# Mutating a minibinder against a bacterial ATP-binding protein

A phenylalanine sat in the middle of the site, its ring flanked by leucines and valines on a helical surface edged with charged side chains. It belonged to the target, a bacterial ATP-binding protein, or possibly one domain of it. The starting binder was a 90-residue minibinder. All structures and binding verdicts here came from computation, and none from experiment.

Target sequence: MKQWLNNFKLALIQEDVDKLEILLDELDVKNFVKNLVKSQPSEEMLKENVKDIFYQLQALLQEAIVLIDQKKKTKAFEIQKFQKALTYVRS

Starting binder: MTLEEVKEKAKEYSSPDGVDKYLELLREIAAKKFIEENSDNYKELIEELADILLDYTDMVPFKSTRDRLKVLAGIINVFISIIEVIEENS

Here is the predicted structure of the unmutated complex.
């Protein structure tokens, strides 16, 4: 749980999309939620801590979407630039 | 409509364009159940939502990592919304 979140943060910092994909394949949302709820020492702390963890996860997921969109845009631009260069050489 | 009926409708919404509609429906019905039952047992509601969402996501045929991230973010938003309803009505 905490290890998974730390690994996900690290993959974002490293901009490692392949590692993000591996982490998503390993994620078991049902067990994640059940273990998070089970690990809380009281019902009051459950509400606060579960909410905090979900906000953190939501922020990380949004950052991952931005990263993937940015990588896709950069790759398309480099391909377009290469294709234009190739056209110039052949003309 | 009950949560059990929403669970049974999961296949109806299993196309990629149905995901947002299903998550909105699930959020609305779960919130209604909590408010109507006036339950101290919100832990059980959260666990029931996790079961429903796990079964649902197995039905959705996503092929891109971006789509998987978007669906997961939507799922987390359902949980956040329900926790907020619980806090507002507890």
């Amino acid at each position: 749980m905490k290890q998974w979140l730390n690994n996900f943060k690290l993959a974002l910092i490293q901009e490692d999309v392949d590692k993000l994909e591996i982490l998503l394949d390993e994620l078991d949302v049902k067990n994640f939620v059940k273990n998070l709820v089970k690990s809380q020492p009281s019902e009051e702390m459950l509400k606060e801590n579960v909410k905090d963890i979900f906000y953190q996860l939501q922020a990380l997921l949004q950052e991952a979407i931005v990263l993937i969109d940015q990588k896709k845009k950069t790759k398309a631009f480099e391909i377009q630039k290469f294709q234009k260069a190739l056209t110039y050489v052949r003309s | 409509m009950t949560l059990e009926e929403v669970k049974e409708k999961a296949k109806e919404y299993s196309s990629p364009d149905g995901v947002d509609k299903y998550l909105e429906l699930l959020r609305e019905i779960a919130a209604k159940k909590f408010i109507e039952e006036n339950s101290d047992n919100y832990k059980e509601l959260i666990e029931e939502l996790a079961d429903i969402l796990l079964d649902y996501t197995d039905m959705v045929p996503f092929k891109s990592t971006r789509d998987r991230l978007k669906v997961l973010a939507g799922i987390i938003n359902v949980f956040i919304s329900i926790i907020e309803v619980i806090e507002e009505n507890s």

The binder met the target with its fourth and fifth helices. Helix 4 lay along the target's Lys30, Val33, Lys34 and Val37. Helix 5 ran from the target's acidic Glu21 and Asp25, past Leu61 and that central phenylalanine, Phe54, to Lys51. A script chose the mutations, and each design was built on and compared with the best one so far, the incumbent.

1. Y22F/K70L versus the starting binder: stronger, by prediction. The binder's Lys70, on helix 5, had only grazed the target's Ile65, whereas Leu70 rested against it, a natural pairing of two branched, nonpolar side chains. Position 22, on helix 2, made no lasting contact with the target as either tyrosine or phenylalanine. The leucine offered the more visible explanation, but the mutations arrived together and neither could be credited alone. Both were carried forward in the new incumbent.

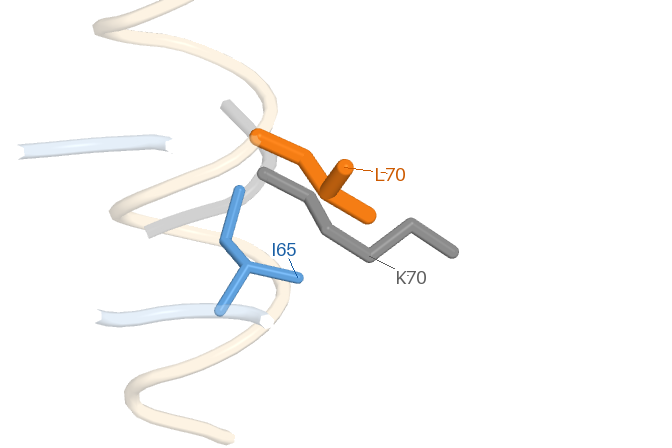
K70L beside the target's Ile65, with the old side chain in gray, the new one in orange and the target in blue. Each close-up shows one of several predicted models, with close polar atoms joined by dashes; only those that persist from model to model count as bonds in the text.

2. On a quick pass, Y42R/E47L seemed to hurt predicted binding. Both positions lay on helix 4. The binder's Tyr42 had leaned on the target's Glu43 and formed a backbone hydrogen bond with it, and Arg42 replaced those contacts with a salt bridge to the same residue. The binder's Glu47 had touched the target's Lys38, while Leu47 reached Lys34 and Val37 as well. Each change looked chemically reasonable, and this design alone could not show which was costly. The incumbent stayed.

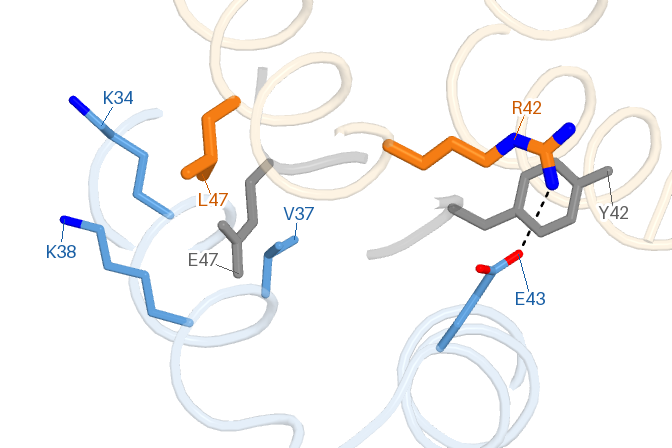
Y42R/E47L with the target's Lys34, Val37, Lys38 and Glu43.

3. The R68F/L72V variant was predicted to be a far weaker binder than the incumbent. On helix 5, the binder's Arg68 had formed a salt bridge with the target's Asp25, lain against Leu24 and hydrogen-bonded to that leucine's backbone. The binder's Leu72 had lightly brushed the target's Leu24, Val29 and Leu61. The mutant could not be placed reliably on the target, so there were no new contacts to read. Phenylalanine lacks arginine's charge and hydrogen-bond donors, and valine is shorter than leucine, so either might have contributed. The pair was dropped.

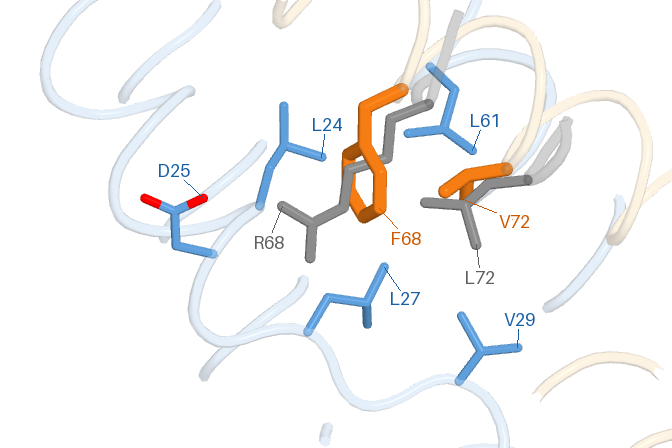
R68F/L72V with the target's Leu24, Asp25, Leu27, Val29 and Leu61.

4. E47L by itself versus the incumbent: stronger in the model. Where the glutamate had touched the target's Lys38, the binder's Leu47 settled against Val37 and Lys34. Lysine carries a long hydrocarbon stem beneath its charge, so a valine and a lysine together can plausibly make a good seat for leucine. The binder's Leu54 also picked up the target's Val29. Since E47L helped alone, Y42R was the likely liability in design 2, despite its salt bridge. Leu47 joined the incumbent.

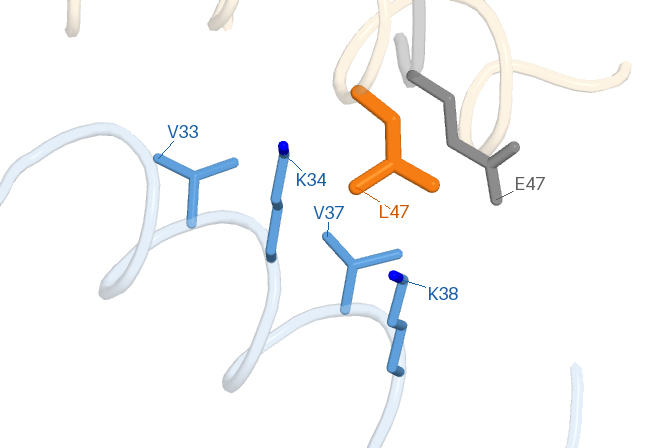
E47L with the target's Val33, Lys34, Val37 and Lys38.

5. A first look at T65Y suggested that it hurt predicted binding. The binder's Thr65, near the start of helix 5, had hydrogen-bonded to the target's Glu21 and nestled between it and Ile68. Tyr65 still touched Glu21, but it lay against the target's Leu24 and Asp25 and made its hydrogen bond to Asp25 instead. The small threonine seemed better matched to this spot, perhaps because it could serve both the glutamate and the isoleucine. Threonine was retained.

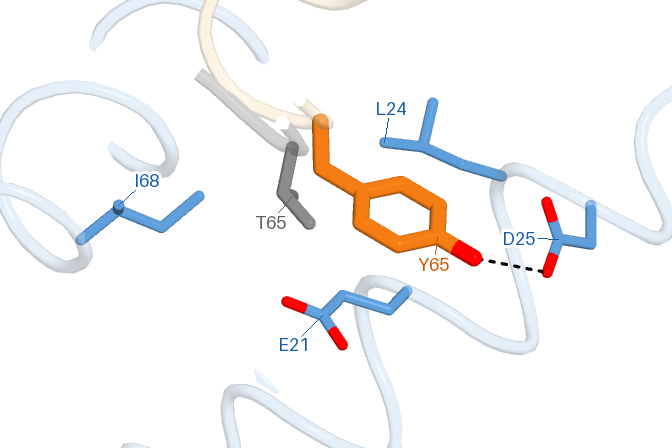
T65Y with the target's Glu21, Leu24, Asp25 and Ile68.

6. The R68H variant was expected to bind far more weakly than the incumbent. The binder's Arg68 had been paired with the target's Asp25, while His68 merely lay against Leu24. Histidine is shorter than arginine and mostly uncharged at neutral pH, which makes it a poor stand-in for a salt bridge. This single mutation pointed to the charge pair as important, and suggested that losing the arginine could have accounted for much of design 3's result. Arg68 stayed.

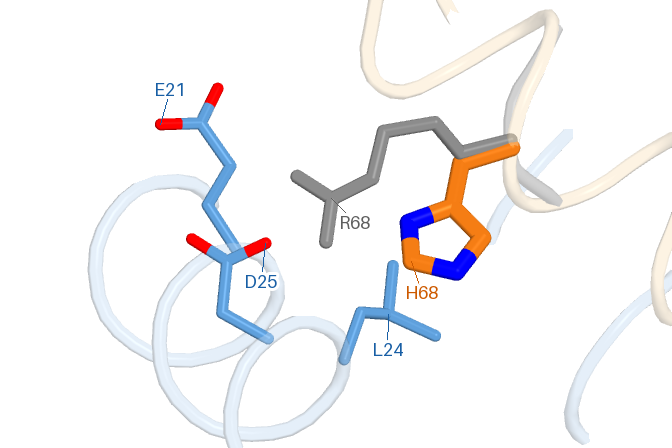
R68H with the target's Glu21, Leu24 and Asp25.

7. E87K versus the incumbent: far weaker, as modelled. Near the end of helix 5, the binder's Glu87 had formed a salt bridge with the target's Lys51. Lys87 touched the target's Lys47 and brought its positive charge close to Lys51, turning an attraction into a likely repulsion. The binder's Glu84 took up a salt bridge with Lys51, but that apparently did not make up the difference. The mutation was discarded.

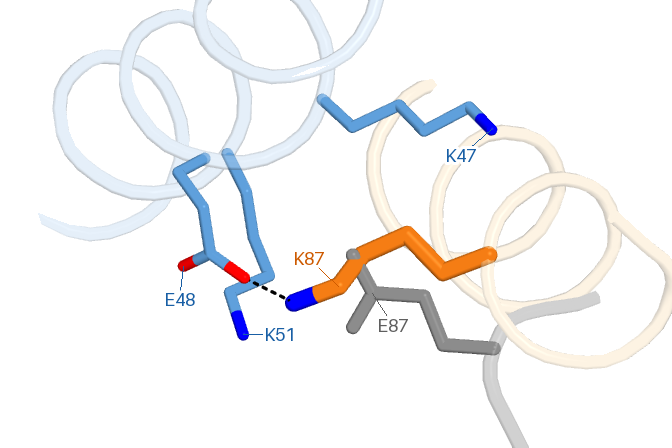
E87K with the target's Lys47, Glu48 and Lys51.

8. At a glance, L47F seemed to hurt predicted binding badly. The binder's Phe47 kept the leucine's contacts with the target's Lys34 and Val37 and added Lys38. Farther along helix 4, however, the binder's Leu54 lost the target's Val29, and the binder's Asp55 lost a salt bridge to the target's Lys30. The larger, stiffer ring may have shifted the helix, gaining contact locally at the expense of contacts elsewhere. Leucine remained in place.

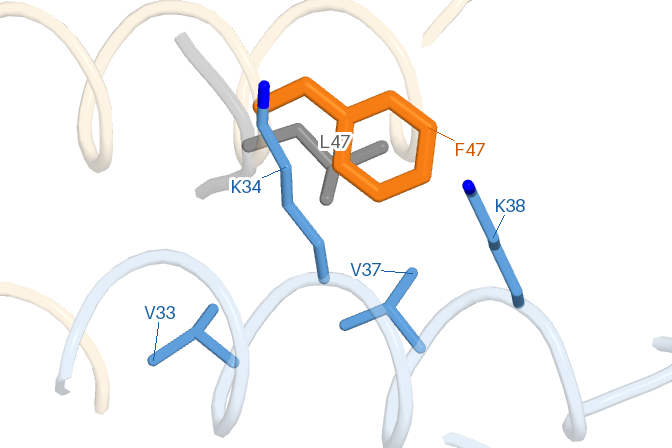
L47F with the target's Val33, Lys34, Val37 and Lys38.

9. The K43L variant was about level with the incumbent in predicted binding. The binder's Lys43, on helix 4, had lain against the target's Val37 and Leu46. Leu43 kept Leu46 and exchanged Val37 for the target's Ser42 and Glu43, while the binder's Ile83 and Ile86 gained some contact with the target's Lys47. The even outcome suggested that a positive charge was not essential here. With nothing gained overall, the incumbent kept its lysine.

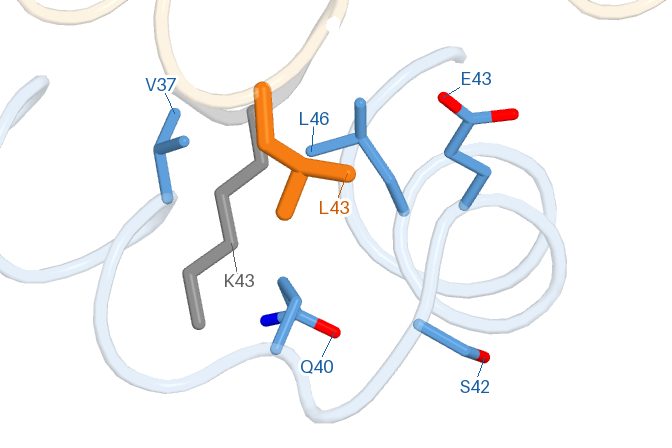
K43L with the target's Val37, Gln40, Ser42, Glu43 and Leu46.

10. N41K versus the incumbent: predicted to be far weaker. The binder's Asn41, in the loop before helix 4, had made only glancing contact with the target's Glu43, and Lys41 found no consistent partner. The salt bridge between the binder's Asp55 and the target's Lys30 also disappeared. The local contacts did not explain so large a drop. Asparagine often shapes turns and helix starts, so an effect on the binder's own structure was one possibility. Asn41 was kept.

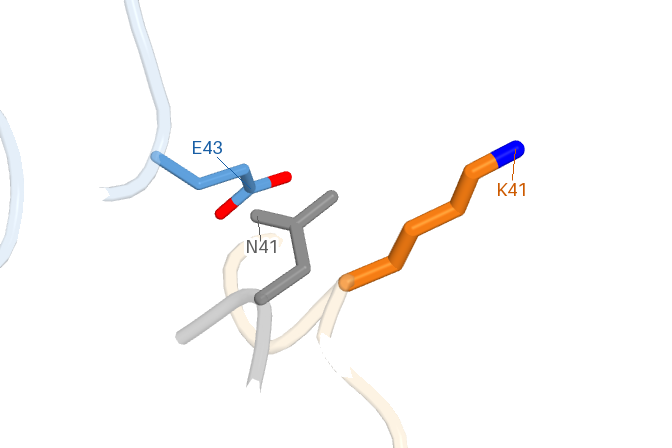
N41K near the target's Glu43, with the old binder laid onto the new pose.

11. A quick check of E84K indicated serious harm to predicted binding. On helix 5, the binder's Glu84 had accepted a hydrogen bond from the target's Tyr55. Lysine could not play that role, and Lys84 only skimmed the tyrosine. It also put a positive charge in the neighborhood of the target's Lys51, and the binder's Asp55 again lost its link to the target's Lys30. Together with design 7, this suggested that the end of helix 5 was better off acidic. The glutamate stayed.

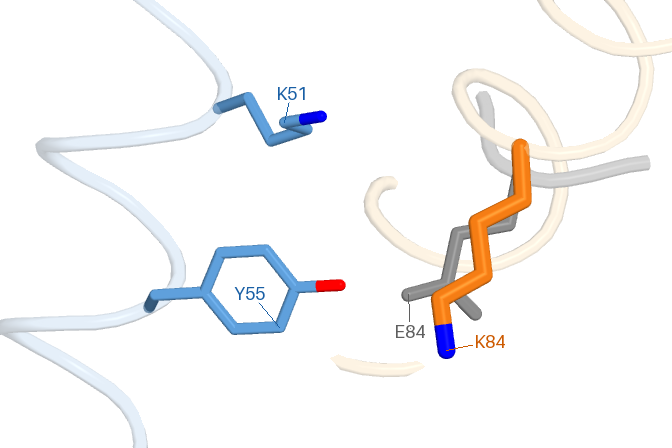
E84K with the target's Lys51 and Tyr55.

12. The I76M variant was a stronger binder than the incumbent in the prediction. The binder's Ile76, midway along helix 5, had sat against the target's Phe54 and Leu57. Met76 held both and extended to Gln58. Elsewhere, the binder's Leu69 gained the target's Leu61 and the binder's Ile83 gained Leu46, although the binder's Arg66 came near the like charge of the target's Lys72. Methionine is unbranched and flexible, which may have let the helix settle more snugly. Met76 was carried forward.

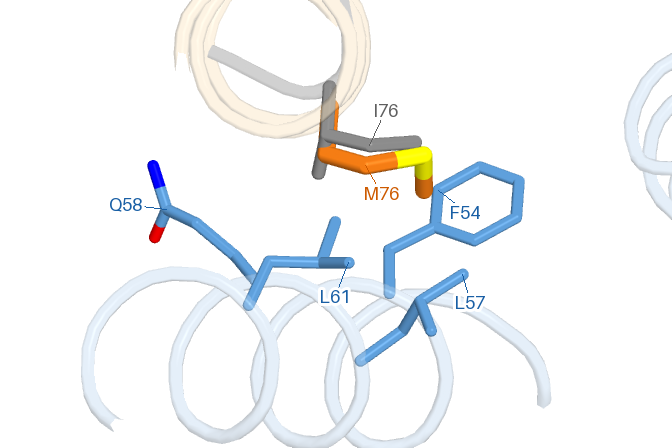
I76M with the target's Phe54, Leu57, Gln58 and Leu61.

13. D55I/L69F versus the incumbent: far weaker by computation. On helix 4, the binder's Asp55 had formed the salt bridge with the target's Lys30, and Ile55 had no stable contact at all. On helix 5, the binder's Leu69 had sat among the target's Leu24, Leu61, Ala64 and Ile65. Phe69 kept these and also reached the target's Phe8, Leu20 and Ile68. The lost charge pair, crowding by the ring, or both could have been responsible, and the design could not separate them. Neither mutation was kept.

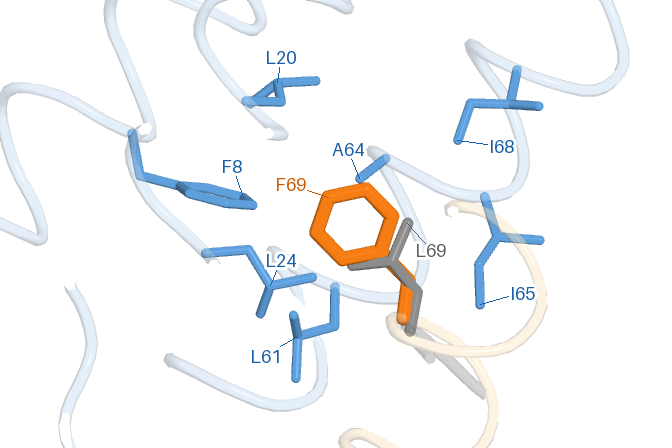
L69F with the target's Phe8, Leu20, Leu24, Leu61, Ala64, Ile65 and Ile68.

14. On a quick pass, L54I seemed neutral for predicted binding. The binder's Leu54, on helix 4, had covered the target's Val29, Lys30 and Val33, and Ile54 covered the same residues. The two side chains have the same size and similar greasiness, and this patch appeared indifferent to where the branch fell. The incumbent went on with leucine.

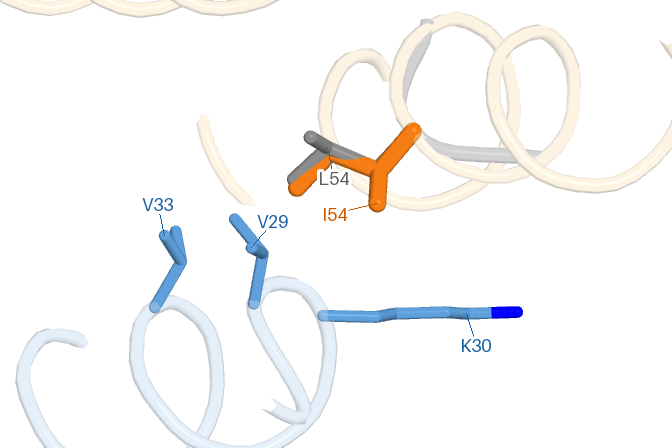
L54I with the target's Val29, Lys30 and Val33.

15. The R68Y/I83W variant was modelled as a much weaker binder than the incumbent. The binder's Tyr68 still lay against the target's Leu24, but lacked the arginine's salt bridge to Asp25 and its hydrogen bond to the Leu24 backbone. Farther down helix 5, Trp83 touched the same target residues as Ile83 had: Leu46, Lys47, Val50, Lys51 and Phe54. Meanwhile the binder's Met76 lost the target's Phe54. Design 6 made the missing arginine a suspect, though the bulky tryptophan could have added to the damage. Both were rejected.

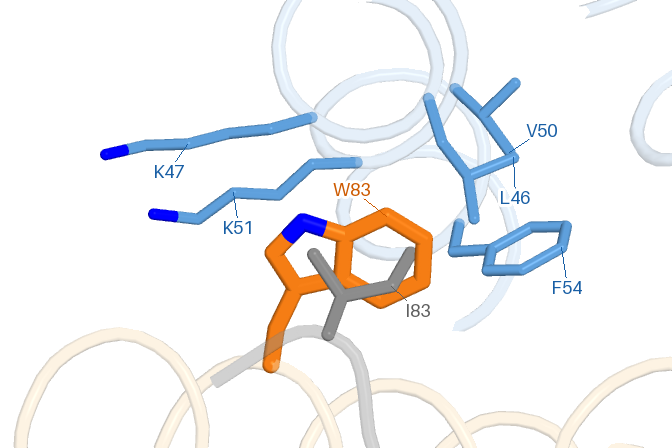
I83W with the target's Leu46, Lys47, Val50, Lys51 and Phe54.

16. I83F versus the incumbent: far weaker in predicted binding. Like tryptophan, the binder's Phe83 touched the same target residues as the isoleucine, from Leu46 to Phe54. Near the other end of the helix, the binder's Arg68 lost both its contact with the target's Leu24 and its hydrogen bond to that backbone. The ring may have been too large for the space and tilted helix 5. This time the change at position 83 stood alone, making it plausible that tryptophan had been unwelcome too. Ile83 stayed.

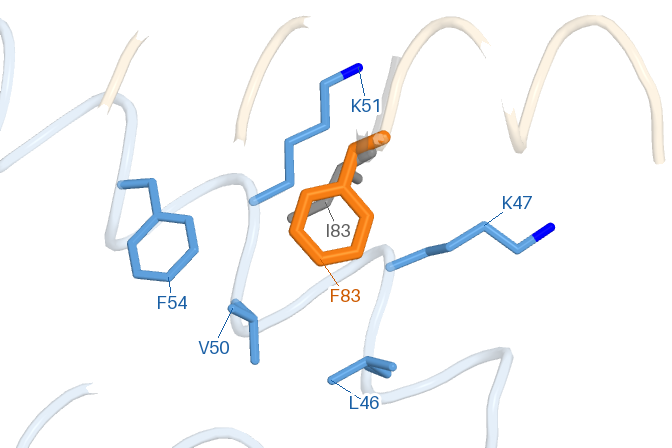
I83F with the target's Leu46, Lys47, Val50, Lys51 and Phe54.

17. A first look at I86N pointed to a steep loss of predicted binding. The binder's Ile86, late in helix 5, had rested against the target's Glu43, whereas Asn86 hydrogen-bonded to the target's Lys47. The binder's Ile83 lost the target's Val50, and the binder's Asp51 lost a salt bridge to the target's Lys30. Asparagine is polar and a relatively poor helix former, so it may have loosened this end of the interface by more than a hydrogen bond could repay. Isoleucine was retained.

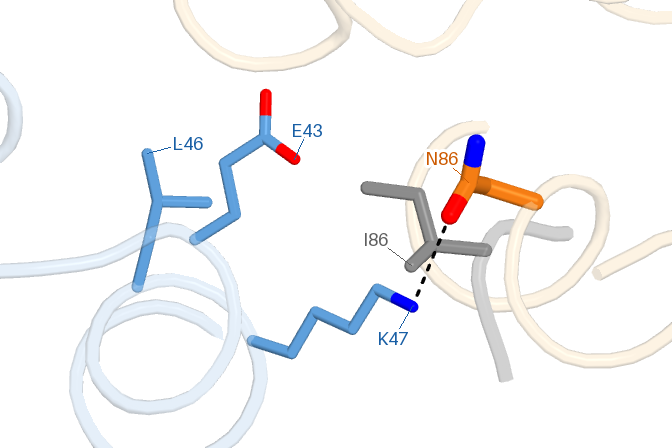
I86N with the target's Glu43, Leu46 and Lys47.

18. The K43Q variant was essentially no different from the incumbent in expected binding. By now the binder's Lys43 lay against the target's Val37, Lys38 and Leu46, and hydrogen-bonded to the backbone of Lys38 and Gln40. Gln43 kept Leu46 and bonded to the backbone of Val37 and Gln40. As with leucine in design 9, removing the charge cost little, perhaps because every side chain tried here could still reach Leu46. The incumbent was unchanged.

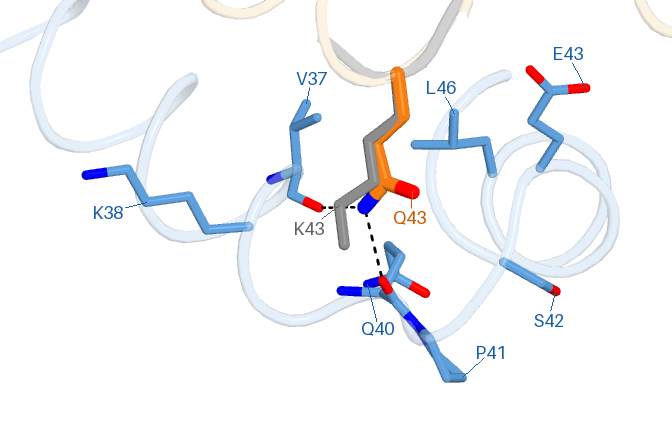
K43Q with the target's Val37, Lys38, Gln40, Pro41, Ser42, Glu43 and Leu46.

The best binder overall was design 12, which carried Y22F/E47L/K70L/I76M. It was predicted to bind far better than the starting design, and its interface was modelled with confidence.

Final binder: MTLEEVKEKAKEYSSPDGVDKFLELLREIAAKKFIEENSDNYKELILELADILLDYTDMVPFKSTRDRLLVLAGIMNVFISIIEVIEENS

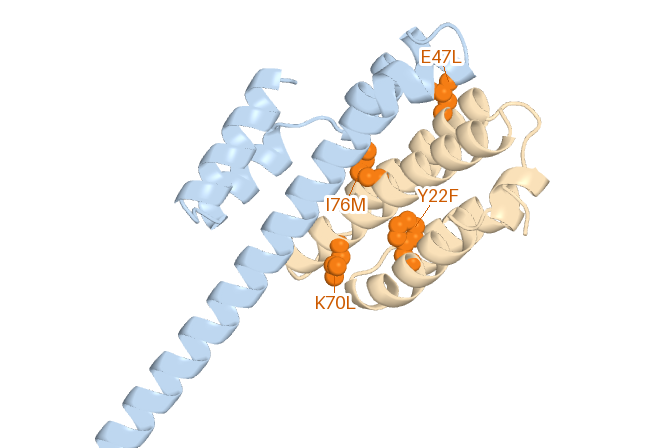
The whole final complex, with the target in pale blue, the binder in pale orange and the side chains that differ from the start as orange spheres.

For this target, the predictions favored a center of medium-sized nonpolar side chains. On the binder's helix 5, that meant methionine at 76 against the target's Phe54, Leu57 and Gln58, and isoleucine at 83 and 86. The binder's Phe79 and Ile80 also met Phe54 but were never varied, while Leu69 and Leu70, beside the target's Ile65, were tested only in double mutants. On helix 4, the predictions preferred leucine at 47 against the target's Lys34 and Val37. They accepted leucine or isoleucine at 54, and lysine, leucine or glutamine at 43.

Around that center, they favored matched polar partners: the binder's Arg68 for the target's Asp25, Glu87 for Lys51, Glu84 for Tyr55 and Thr65 for Glu21. The binder's Asp55 probably belonged with these, since its bridge to the target's Lys30 vanished in several much weaker designs, though it was never mutated alone. Tyr42 and the loop residue Asn41 also looked worth keeping in the binder.

The predictions argued against replacing the binder's Arg68, putting lysine at 84 or 87, putting asparagine at 86, and placing aromatic rings at 47, 65 or 83. A side chain that touched more of the target, or added a salt bridge or hydrogen bond, was not necessarily favored once the rest of the interface had adjusted to it.